Nanobody mutations against the HPt domain-containing protein of Hansschlegelia plantiphila

A lone phenylalanine sits among isoleucines, arginines and small polar residues at a helical site on the target, the HPt domain-containing protein of Hansschlegelia plantiphila. The binder is a 119-residue nanobody. Every structure and change in binding described here is computed, and none is measured.

Target sequence: MMSDTSDHGAARARLSDSIAGIRARFVEGFAERAHELSALAREAGQPDGASARQTLRLKLHNLVGSAPTIGLPALGLRITQIEAALASAPPGSLDARLANRLAGEIEALAQDRNVLRQSNQ

Starting nanobody: QVQLQESGGGLVQAGGSLRLSCAASGSDVRIDIFGWYRQAPGKLRELVAAIDSDGNTYYADSVKGRFTISRDNAKNTVYLQMNSLKAEDTAVYYCNALYDDGGDLSNYWGQGTQVTVSS

In silico complex, binder last:
């Protein structure tokens, strides 16, 4: 069957792997990255958590530029919303309830098939 | 390290055109995907267009048919040709560059260039 699949199908599979390959490797490792970010969020909610909060903000900012560019716009939107919540919070460490909510939201991203699914492009 | 420098922004009348450029510099620079994002006041940053090293492109629906992304791999430069500009295109435009290191994505941002479309 696939050995004689139409030339268009085989060629399309090979030609799409620059963005698609990058996306696949990113998704494969995202659960571990999400666990690390979630831990940072909980640390940011401790009384001395201002440094962890800044680290989390920088890491989320980096992901904002990565996710939409590799064709995961739903993930990018979710991360953008989390980054905005950090930016709107009062200076210093996070309120403990906010920190726990954001940690849970970050963990949920790793299990959410809809945000880890490529967009139509 | 990779540094990105945008240029080409400015003030333009509605219906007009601008061409943004973004040059990547550094030793042995390799960029897998260039992107242009924009952020208007009070809004979230949004991806406008992207182009990979094979020339595959993406465009946000709001700019399809009006904007064209292209790249010159020899110069490590990405361009955004913006035609038929509208007031709603007013934003700071950011160049984004992404390098895949085995699934670990390094991404770089420019400082942004202002585009203002007057009616």
């Amino acid at each position: 069957m696939m050995s004689d699949t139409s030339d268009h199908g085989a060629a399309r599979a090979r030609l799409s792997d620059s963005i698609a390959g990058i996306r696949a490797r990113f998704v494969e490792g995202f659960a571990e990255r999400a666990h690390e970010l979630s831990a940072l969020a909980r640390e940011a909610g401790q009384p001395d958590g201002a440094s962890a909060r800044q680290t989390l903000r920088l890491k989320l900012h980096n992901l904002v530029g990565s996710a939409p560019t590799i064709g995961l716009p739903a993930l990018g939107l979710r991360i953008t919303q989390i980054e905005a919540a950090l930016a709107s919070a009062p200076p210093g460490s996070l309120d403990a309830r906010l920190a726990n909510r954001l940690a849970g939201e970050i963990e949920a991203l790793a299990q959410d098939r809809n945000v880890l699914r490529q967009s139509n492009q | 390290q990779v540094q990105l420098q945008e240029s080409g922004g400015g003030l333009v009348q509605a219906g007009g055109s601008l061409r943004l450029s973004c040059a990547a510099s550094g030793s042995d620079v390799r960029i897998d995907i260039f992107g242009w994002y924009r952020q208007a006041p009070g809004k979230l940053r949004e991806l406008v267009a992207a182009i990979d090293s094979d020339g595959n492109t993406y465009y946000a629906d709001s700019v399809k048919g009006r904007f064209t992304i292209s790249r010159d791999n020899a110069k490590n430069t990405v361009y955004l040709q913006m035609n038929s500009l509208k007031a709603e295109d007013t934003a700071v435009y950011y160049c984004n560059a992404l390098y895949d290191d085995g699934g670990d994505l390094s991404n770089y941002w420019g400082q942004g260039t202002q585009v203002t479309v007057s009616s």

Numbering runs sequentially along each chain, without an antibody scheme. Mutations are always in the binder, and each variant is made from and compared with the template, the best design so far.

1. What follows from p.Asp32Asn/p.Asp52Asn, when Asp32 in CDR1 rests on the target's Ile22, and Asp52 in CDR2 on its Ser18 and Ile19? The variant ranks far lower, with no reliable pose. Losing negative charge near an arginine-rich helix may matter, but the mutations cannot be separated.

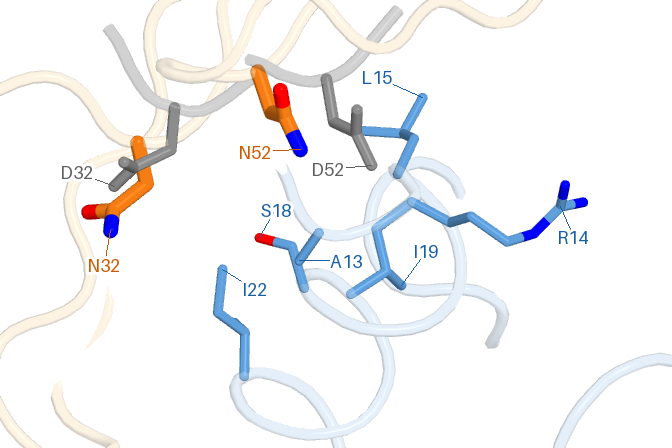
Binder p.Asp32Asn/p.Asp52Asn near target Ser18, Ile19 and Ile22, with old side chains gray, new ones orange and target residues blue. Dashes in these pictures mark polar contacts in a single prediction; a bond that most other predictions lack is treated as absent in the text.

2. How does p.Asp52Leu fare against the target's Ser18 and Ile19? Predicted binding is weaker. Leucine keeps both contacts, but binder Asn96 loses its hydrogen bond to target Thr69. A small polar residue may sit better beside the serine.

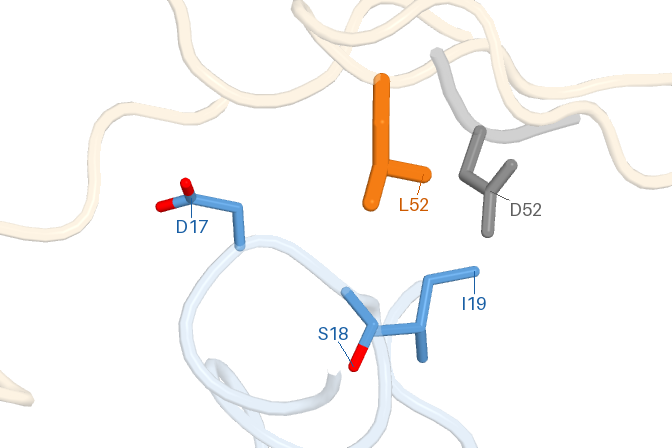
Binder p.Asp52Leu with target Asp17, Ser18 and Ile19.

3. CDR2's Tyr58 lies against the target's last residue, Gln121; what does p.Tyr58Gly do? It is predicted to strengthen binding and becomes the template. Glycine only grazes target Arg12 and Leu15, but the pose shifts: binder Asp52 reaches Leu15 and binder Asn56 hydrogen-bonds to target Arg14, while Ile33, Tyr37 and Asn96 give up contacts with target Thr69. Removing the ring probably lets CDR2 settle against the helix.

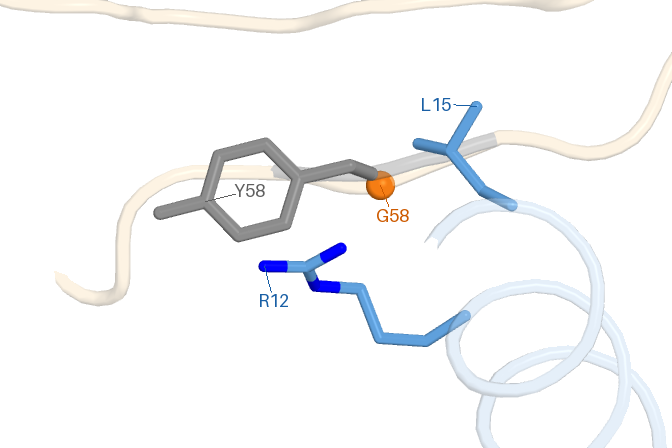
Binder p.Tyr58Gly with target Arg12 and Leu15, the old binder overlaid on the new pose.

4. What about p.Leu105Ser in CDR3, where leucine packs against the target's Ile22, Phe26, Ser66 and Ile70 and its backbone bonds to Asn62? Predicted binding is much weaker, and no dependable pose emerges. Serine is probably too small and polar for this hydrophobic patch.

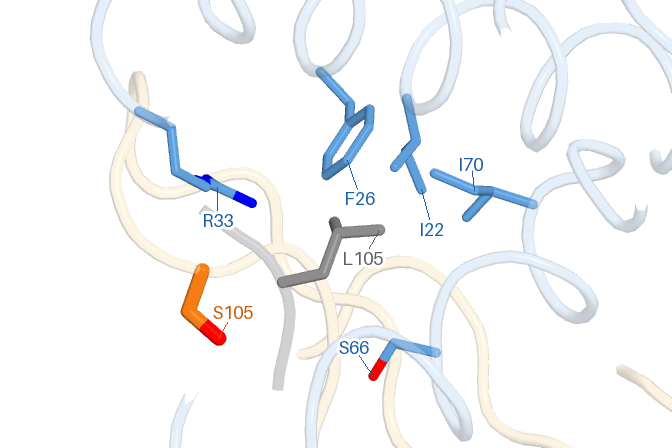
Binder p.Leu105Ser with target Ile22, Phe26, Ser66 and Ile70.

5. Binder Asn56 touches target Ala11, Arg14 and Leu15, hydrogen-bonding to the arginine, while Ser106 brushes target Asn62 and Ser66; where does p.Asn56Leu/p.Ser106Arg rank? Far lower. In a shifted pose, Leu56 meets target Ser16, Arg106 scarcely reaches Asn62, and binder Asn107 loses its bond to target Thr69. Leucine's lack of a polar side chain may contribute.

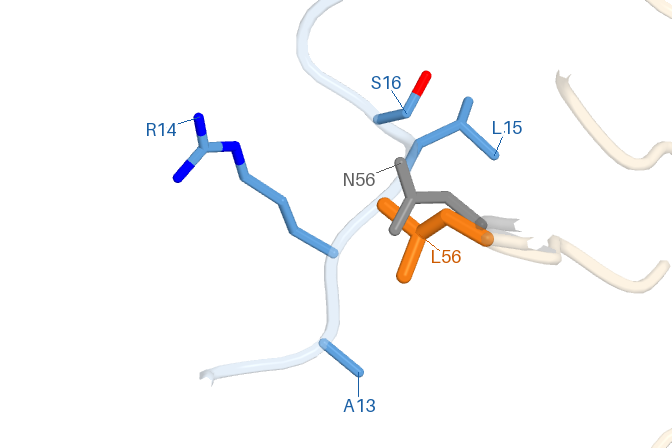
Binder p.Asn56Leu with target Arg14, Leu15 and Ser16, the old binder overlaid on the new pose.

6. What comes of p.Tyr59Pro/p.Ser106Val, given that Tyr59 only skims the target's Arg12, and Ser106 its Asn62 and Ser66? Predicted binding is about the same, so the template stays. Pro59's backbone bonds to Arg12, Val106 remains peripheral, and binder Asp104 gains a salt bridge to target Arg33, without evident net benefit.

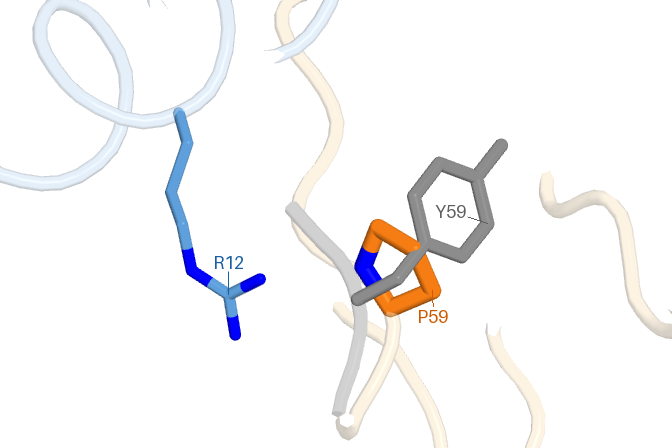
Binder p.Tyr59Pro with target Arg12.

7. Binder Asp32 now barely meets target Ile22, while Asn56 holds target Ala11, Arg14 and Leu15; how does p.Asp32Lys/p.Asn56Gly compare? It is predicted to weaken binding greatly. Lys32 packs against Ile22, but Gly56 hardly touches the helix and loses the Arg14 hydrogen bond. That loss, or positive charge near the target's arginines, could be responsible.

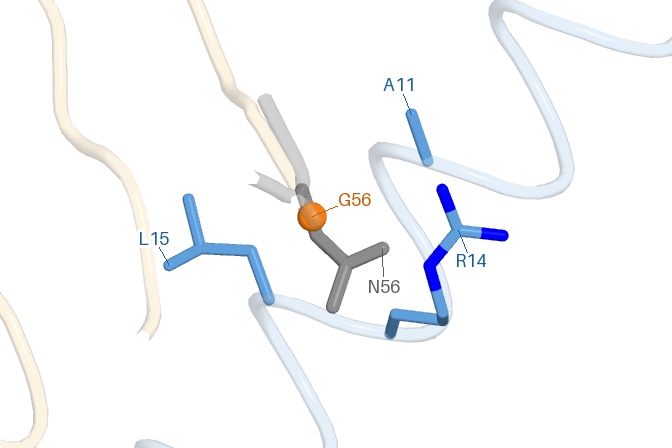
Binder p.Asn56Gly with target Ala11, Arg14 and Leu15.

8. What happens with p.Thr57Trp/p.Asp100Leu, when Thr57 shares a backbone hydrogen bond with target Arg12, and CDR3's Asp100 touches target Ile22 and forms a salt bridge with Arg25? The variant ranks much lower. Trp57 merely grazes target Arg14, and Leu100 lies on Arg25 and Phe26. Binder Asp32 picks up a bridge to Arg25, apparently not enough to offset the lost polar contacts.

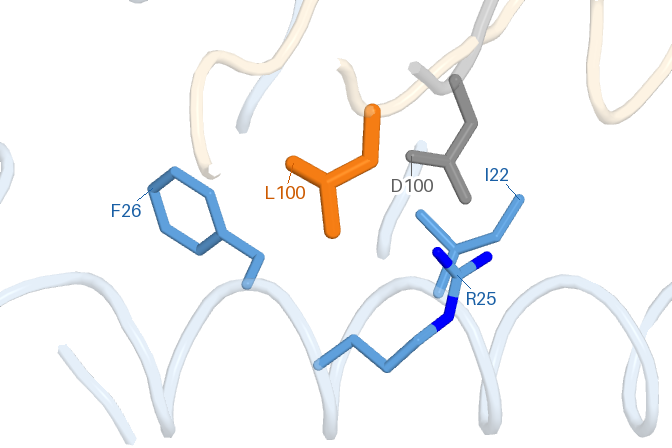
Binder p.Asp100Leu with target Ile22, Arg25 and Phe26.

9. In CDR3, Gly102 and Asp104 lightly touch the target's Arg25 and Arg33 respectively; what is the effect of p.Gly102Ile/p.Asp104Tyr? Predicted binding is weaker. Ile102 finds no steady partner, Tyr104 packs on Arg33, and binder Gly103 loses its backbone bond to that arginine. The added bulk may disturb the loop.

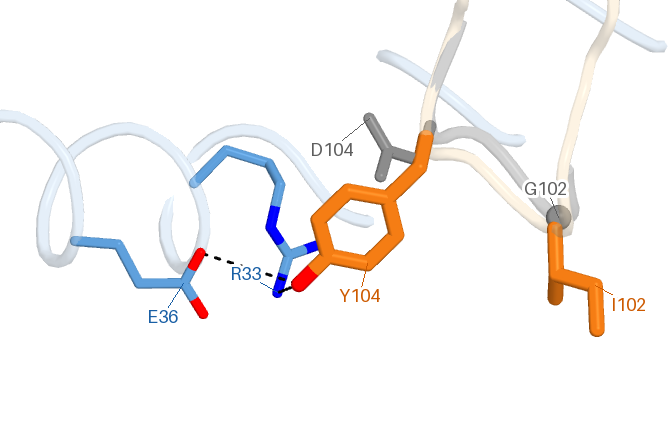
Binder p.Gly102Ile/p.Asp104Tyr with target Arg33 and Glu36.

10. How does p.Thr57Val/p.Asp100Met fare, with Thr57 bonded to target Arg12 and Asp100 paired with target Arg25? It ranks far lower. Val57 keeps the backbone bond, whereas Met100 touches target Ile22 and Arg25 without a salt bridge, and Gly103 again releases target Arg33. The missing charge is the likelier cause, though it is not isolated.

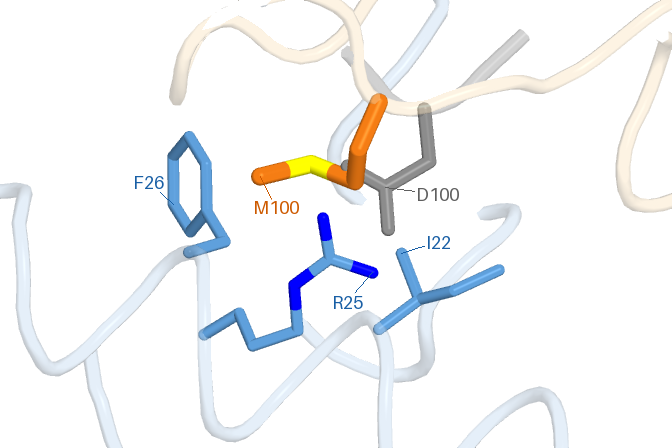
Binder p.Asp100Met with target Ile22, Arg25 and Phe26.

11. Binder Asp52 rests on target Leu15 and hydrogen-bonds to Ser18, while Gly102 skims target Arg25; what does p.Asp52Asn/p.Gly102Arg change? The rank barely moves. Asn52 keeps the packing without the hydrogen bond, and Arg102 stays marginal. Position 52 seems not to need a charge on this template.

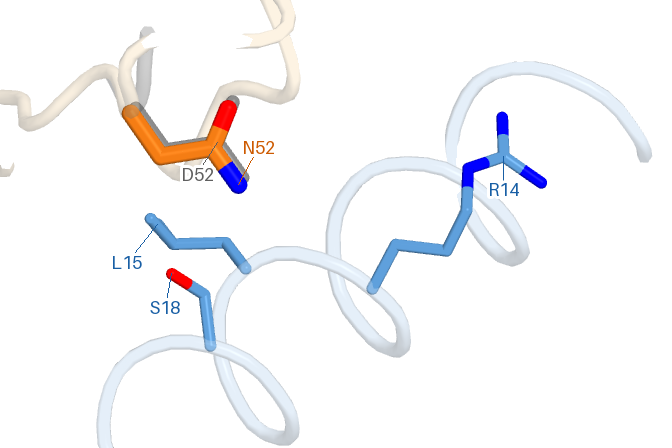
Binder p.Asp52Asn with target Arg14, Leu15 and Ser18.

12. And p.Asp52Gln/p.Asp100Asn, at the binder's contacts with target Ser18 and Arg25? Predicted binding is far weaker, with no convincing pose. Asparagine mimics the shape of Asp100 but cannot form its salt bridge, although the longer Gln52 may share the blame.

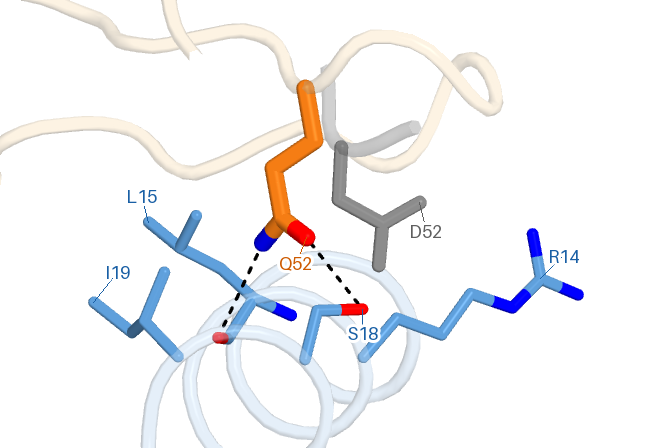
Binder p.Asp52Gln with target Arg14, Leu15, Ser18 and Ile19.

13. Binder Gly103 hydrogen-bonds through its backbone to target Arg33; what does p.Gly103Ile do? It ranks much lower. The bond survives, while binder Ile33 gains target Ile19 and binder Leu98 leaves target Ile22. These contacts hardly explain the drop; the loop may need glycine's backbone freedom.

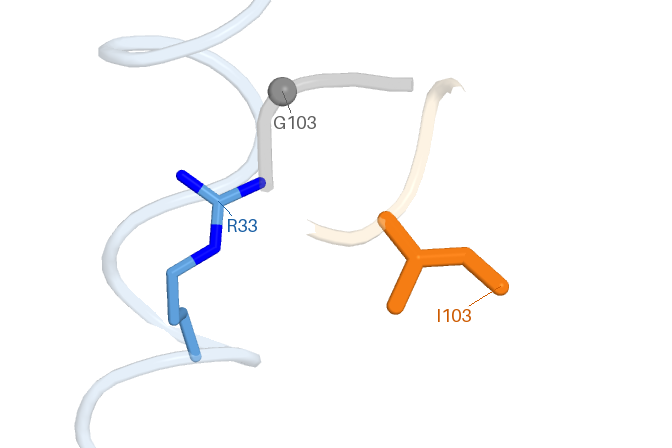
Binder p.Gly103Ile with target Arg33, the old binder overlaid on the new pose.

14. Where does p.Ile51Lys/p.Asp100Leu land, when CDR2's Ile51 just brushes target Leu15 and Asp100 bridges to target Arg25? It ranks far below the template and cannot be placed with confidence. The acid at 100 is gone again, but lysine might also unsettle the nanobody's fold.

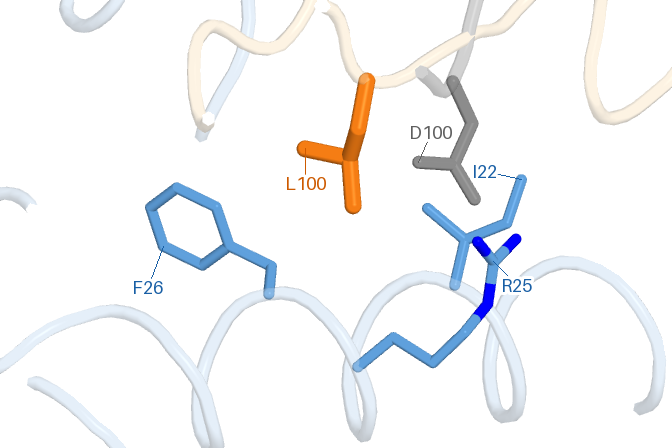
Binder p.Asp100Leu with target Ile22, Arg25 and Phe26.

15. What results from p.Leu105Arg, at the leucine covering the target's Ile22, Phe26 and Ile70? Binding is predicted to weaken sharply, and no trustworthy pose is found. Burying a charge among these hydrocarbon side chains is probably costly.

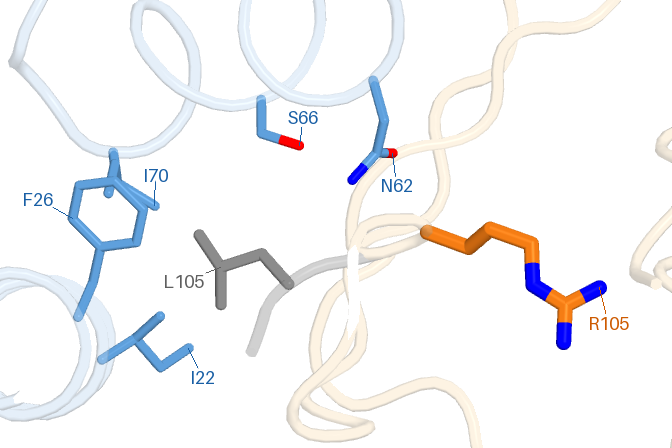
Binder p.Leu105Arg with target Ile22, Phe26, Asn62 and Ile70, the variant overlaid on the earlier pose.

16. How does p.Asp52Asn/p.Leu105Val compare, with Asp52 on target Leu15 and Ser18 and Leu105 on that same patch? Predicted binding is essentially unchanged. Asn52 keeps Leu15, and Val105 keeps target Phe26 and Ile70. Set beside serine and arginine, valine suggests that hydrophobic character matters more than exact size.

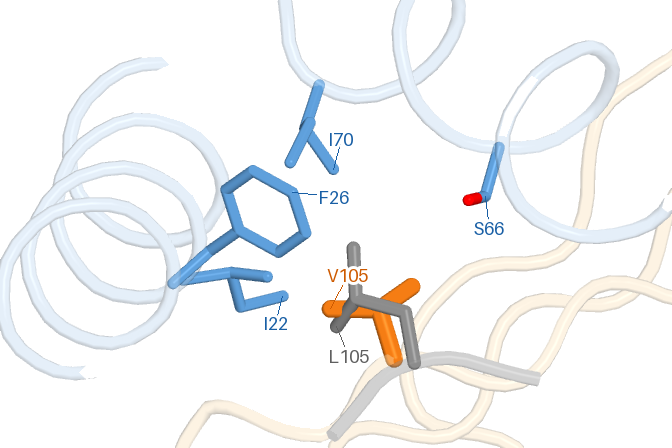
Binder p.Leu105Val with target Ile22, Phe26, Ser66 and Ile70.

17. In CDR3, Leu98 touches target Ile22, while Asn107 lies on target Gly65 and Ser66 and bonds to Asn62 and Thr69; what follows from p.Leu98Phe/p.Asn107Gly? The variant ranks far lower and lacks a reliable pose. Crowding by the ring or loss of the asparagine's contacts could explain it.

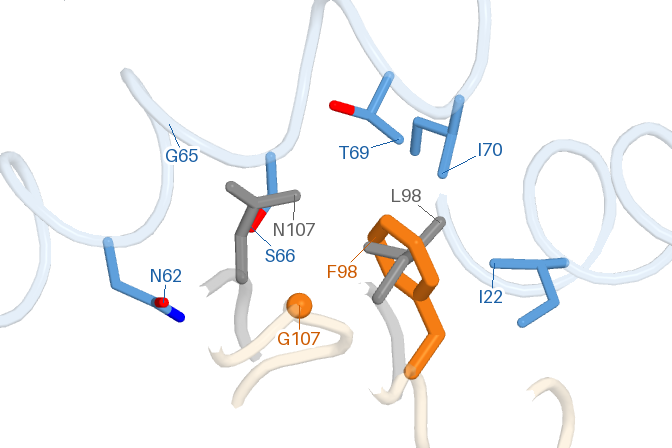
Binder p.Leu98Phe/p.Asn107Gly with target Ile22, Asn62, Gly65, Ser66 and Thr69.

18. What does p.Tyr59Ser/p.Ser106Pro do, where Tyr59 grazes the target's Arg12, and Ser106 its Asn62 and Ser66? It ranks higher and becomes the template. Neither new residue makes much contact, but the pose shifts: binder Ile33 gains target Ile19 and Thr69, and framework Tyr37 gains target Pro68. Meanwhile binder Leu98 leaves target Ile22, and Asn107 loses its Thr69 bond. Proline may stiffen CDR3 usefully, though either mutation could be responsible.

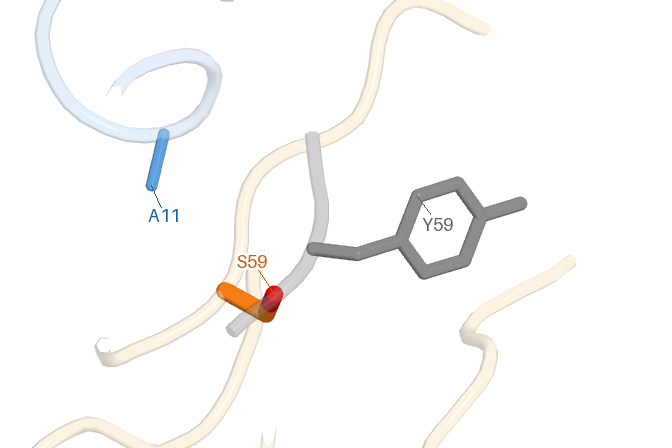
Binder p.Tyr59Ser with target Ala11.

19. Binder Asn56 now only brushes target Arg14 and Leu15, and Thr57 target Ala11 and Leu15; how does p.Asn56Asp/p.Thr57Ser fare? Predicted binding is stronger, and both mutations are kept. The pose shifts, with Asp56 packing on Leu15 and hydrogen-bonding to its backbone, while Ser57 barely reaches it. The new bond plausibly helps, but neither mutation is tested alone.

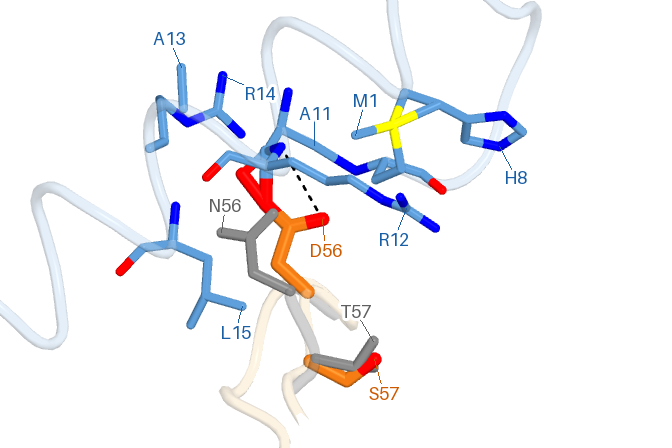
Binder p.Asn56Asp/p.Thr57Ser with target Ala11, Arg12, Arg14 and Leu15, the old binder overlaid on the new pose.

The best design is variant 19, carrying p.Asn56Asp/p.Thr57Ser/p.Tyr58Gly/p.Tyr59Ser/p.Ser106Pro. It ranks far higher than the start, and its interface is predicted with confidence.

Final nanobody: QVQLQESGGGLVQAGGSLRLSCAASGSDVRIDIFGWYRQAPGKLRELVAAIDSDGDSGSADSVKGRFTISRDNAKNTVYLQMNSLKAEDTAVYYCNALYDDGGDLPNYWGQGTQVTVSS

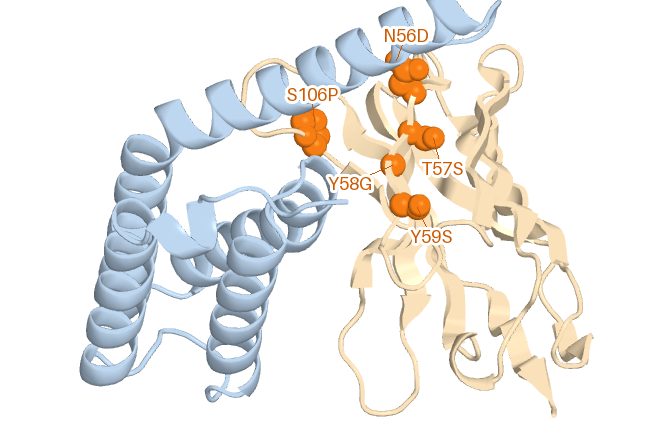
The final complex, with the target pale blue, the binder pale orange and the side chains that differ from the start as orange spheres.

The predictions favor a binder whose CDR3 pairs hydrophobic packing with negative charge. Position 105 wants a hydrophobic side chain, leucine or valine, against the target's Phe26 and Ile70. Binder Asp100 and Asp104 form salt bridges with target Arg25 and Arg33, with glycine preferred at 103. Every variant lacking Asp100 ranks far lower, although each carries a second mutation.

Around this core, binder Ile33 covers target Ile19, Ile22 and Thr69, and Leu98 rests on target Ser66 and Thr69. The binder's Asn107 bonds to target Asn62, and its framework Tyr37 and Trp109 meet the stretch from target Gly65 to Thr69. The favored CDR2 has small residues at 57 to 59 and an aspartate at 56 beside target Leu15, while proline at 106 accompanies one of the gains.

The models argue against serine or arginine at 105, isoleucine at 103, leucine at 52 and the original tyrosine at 58, and more tentatively against any uncharged replacement for Asp100.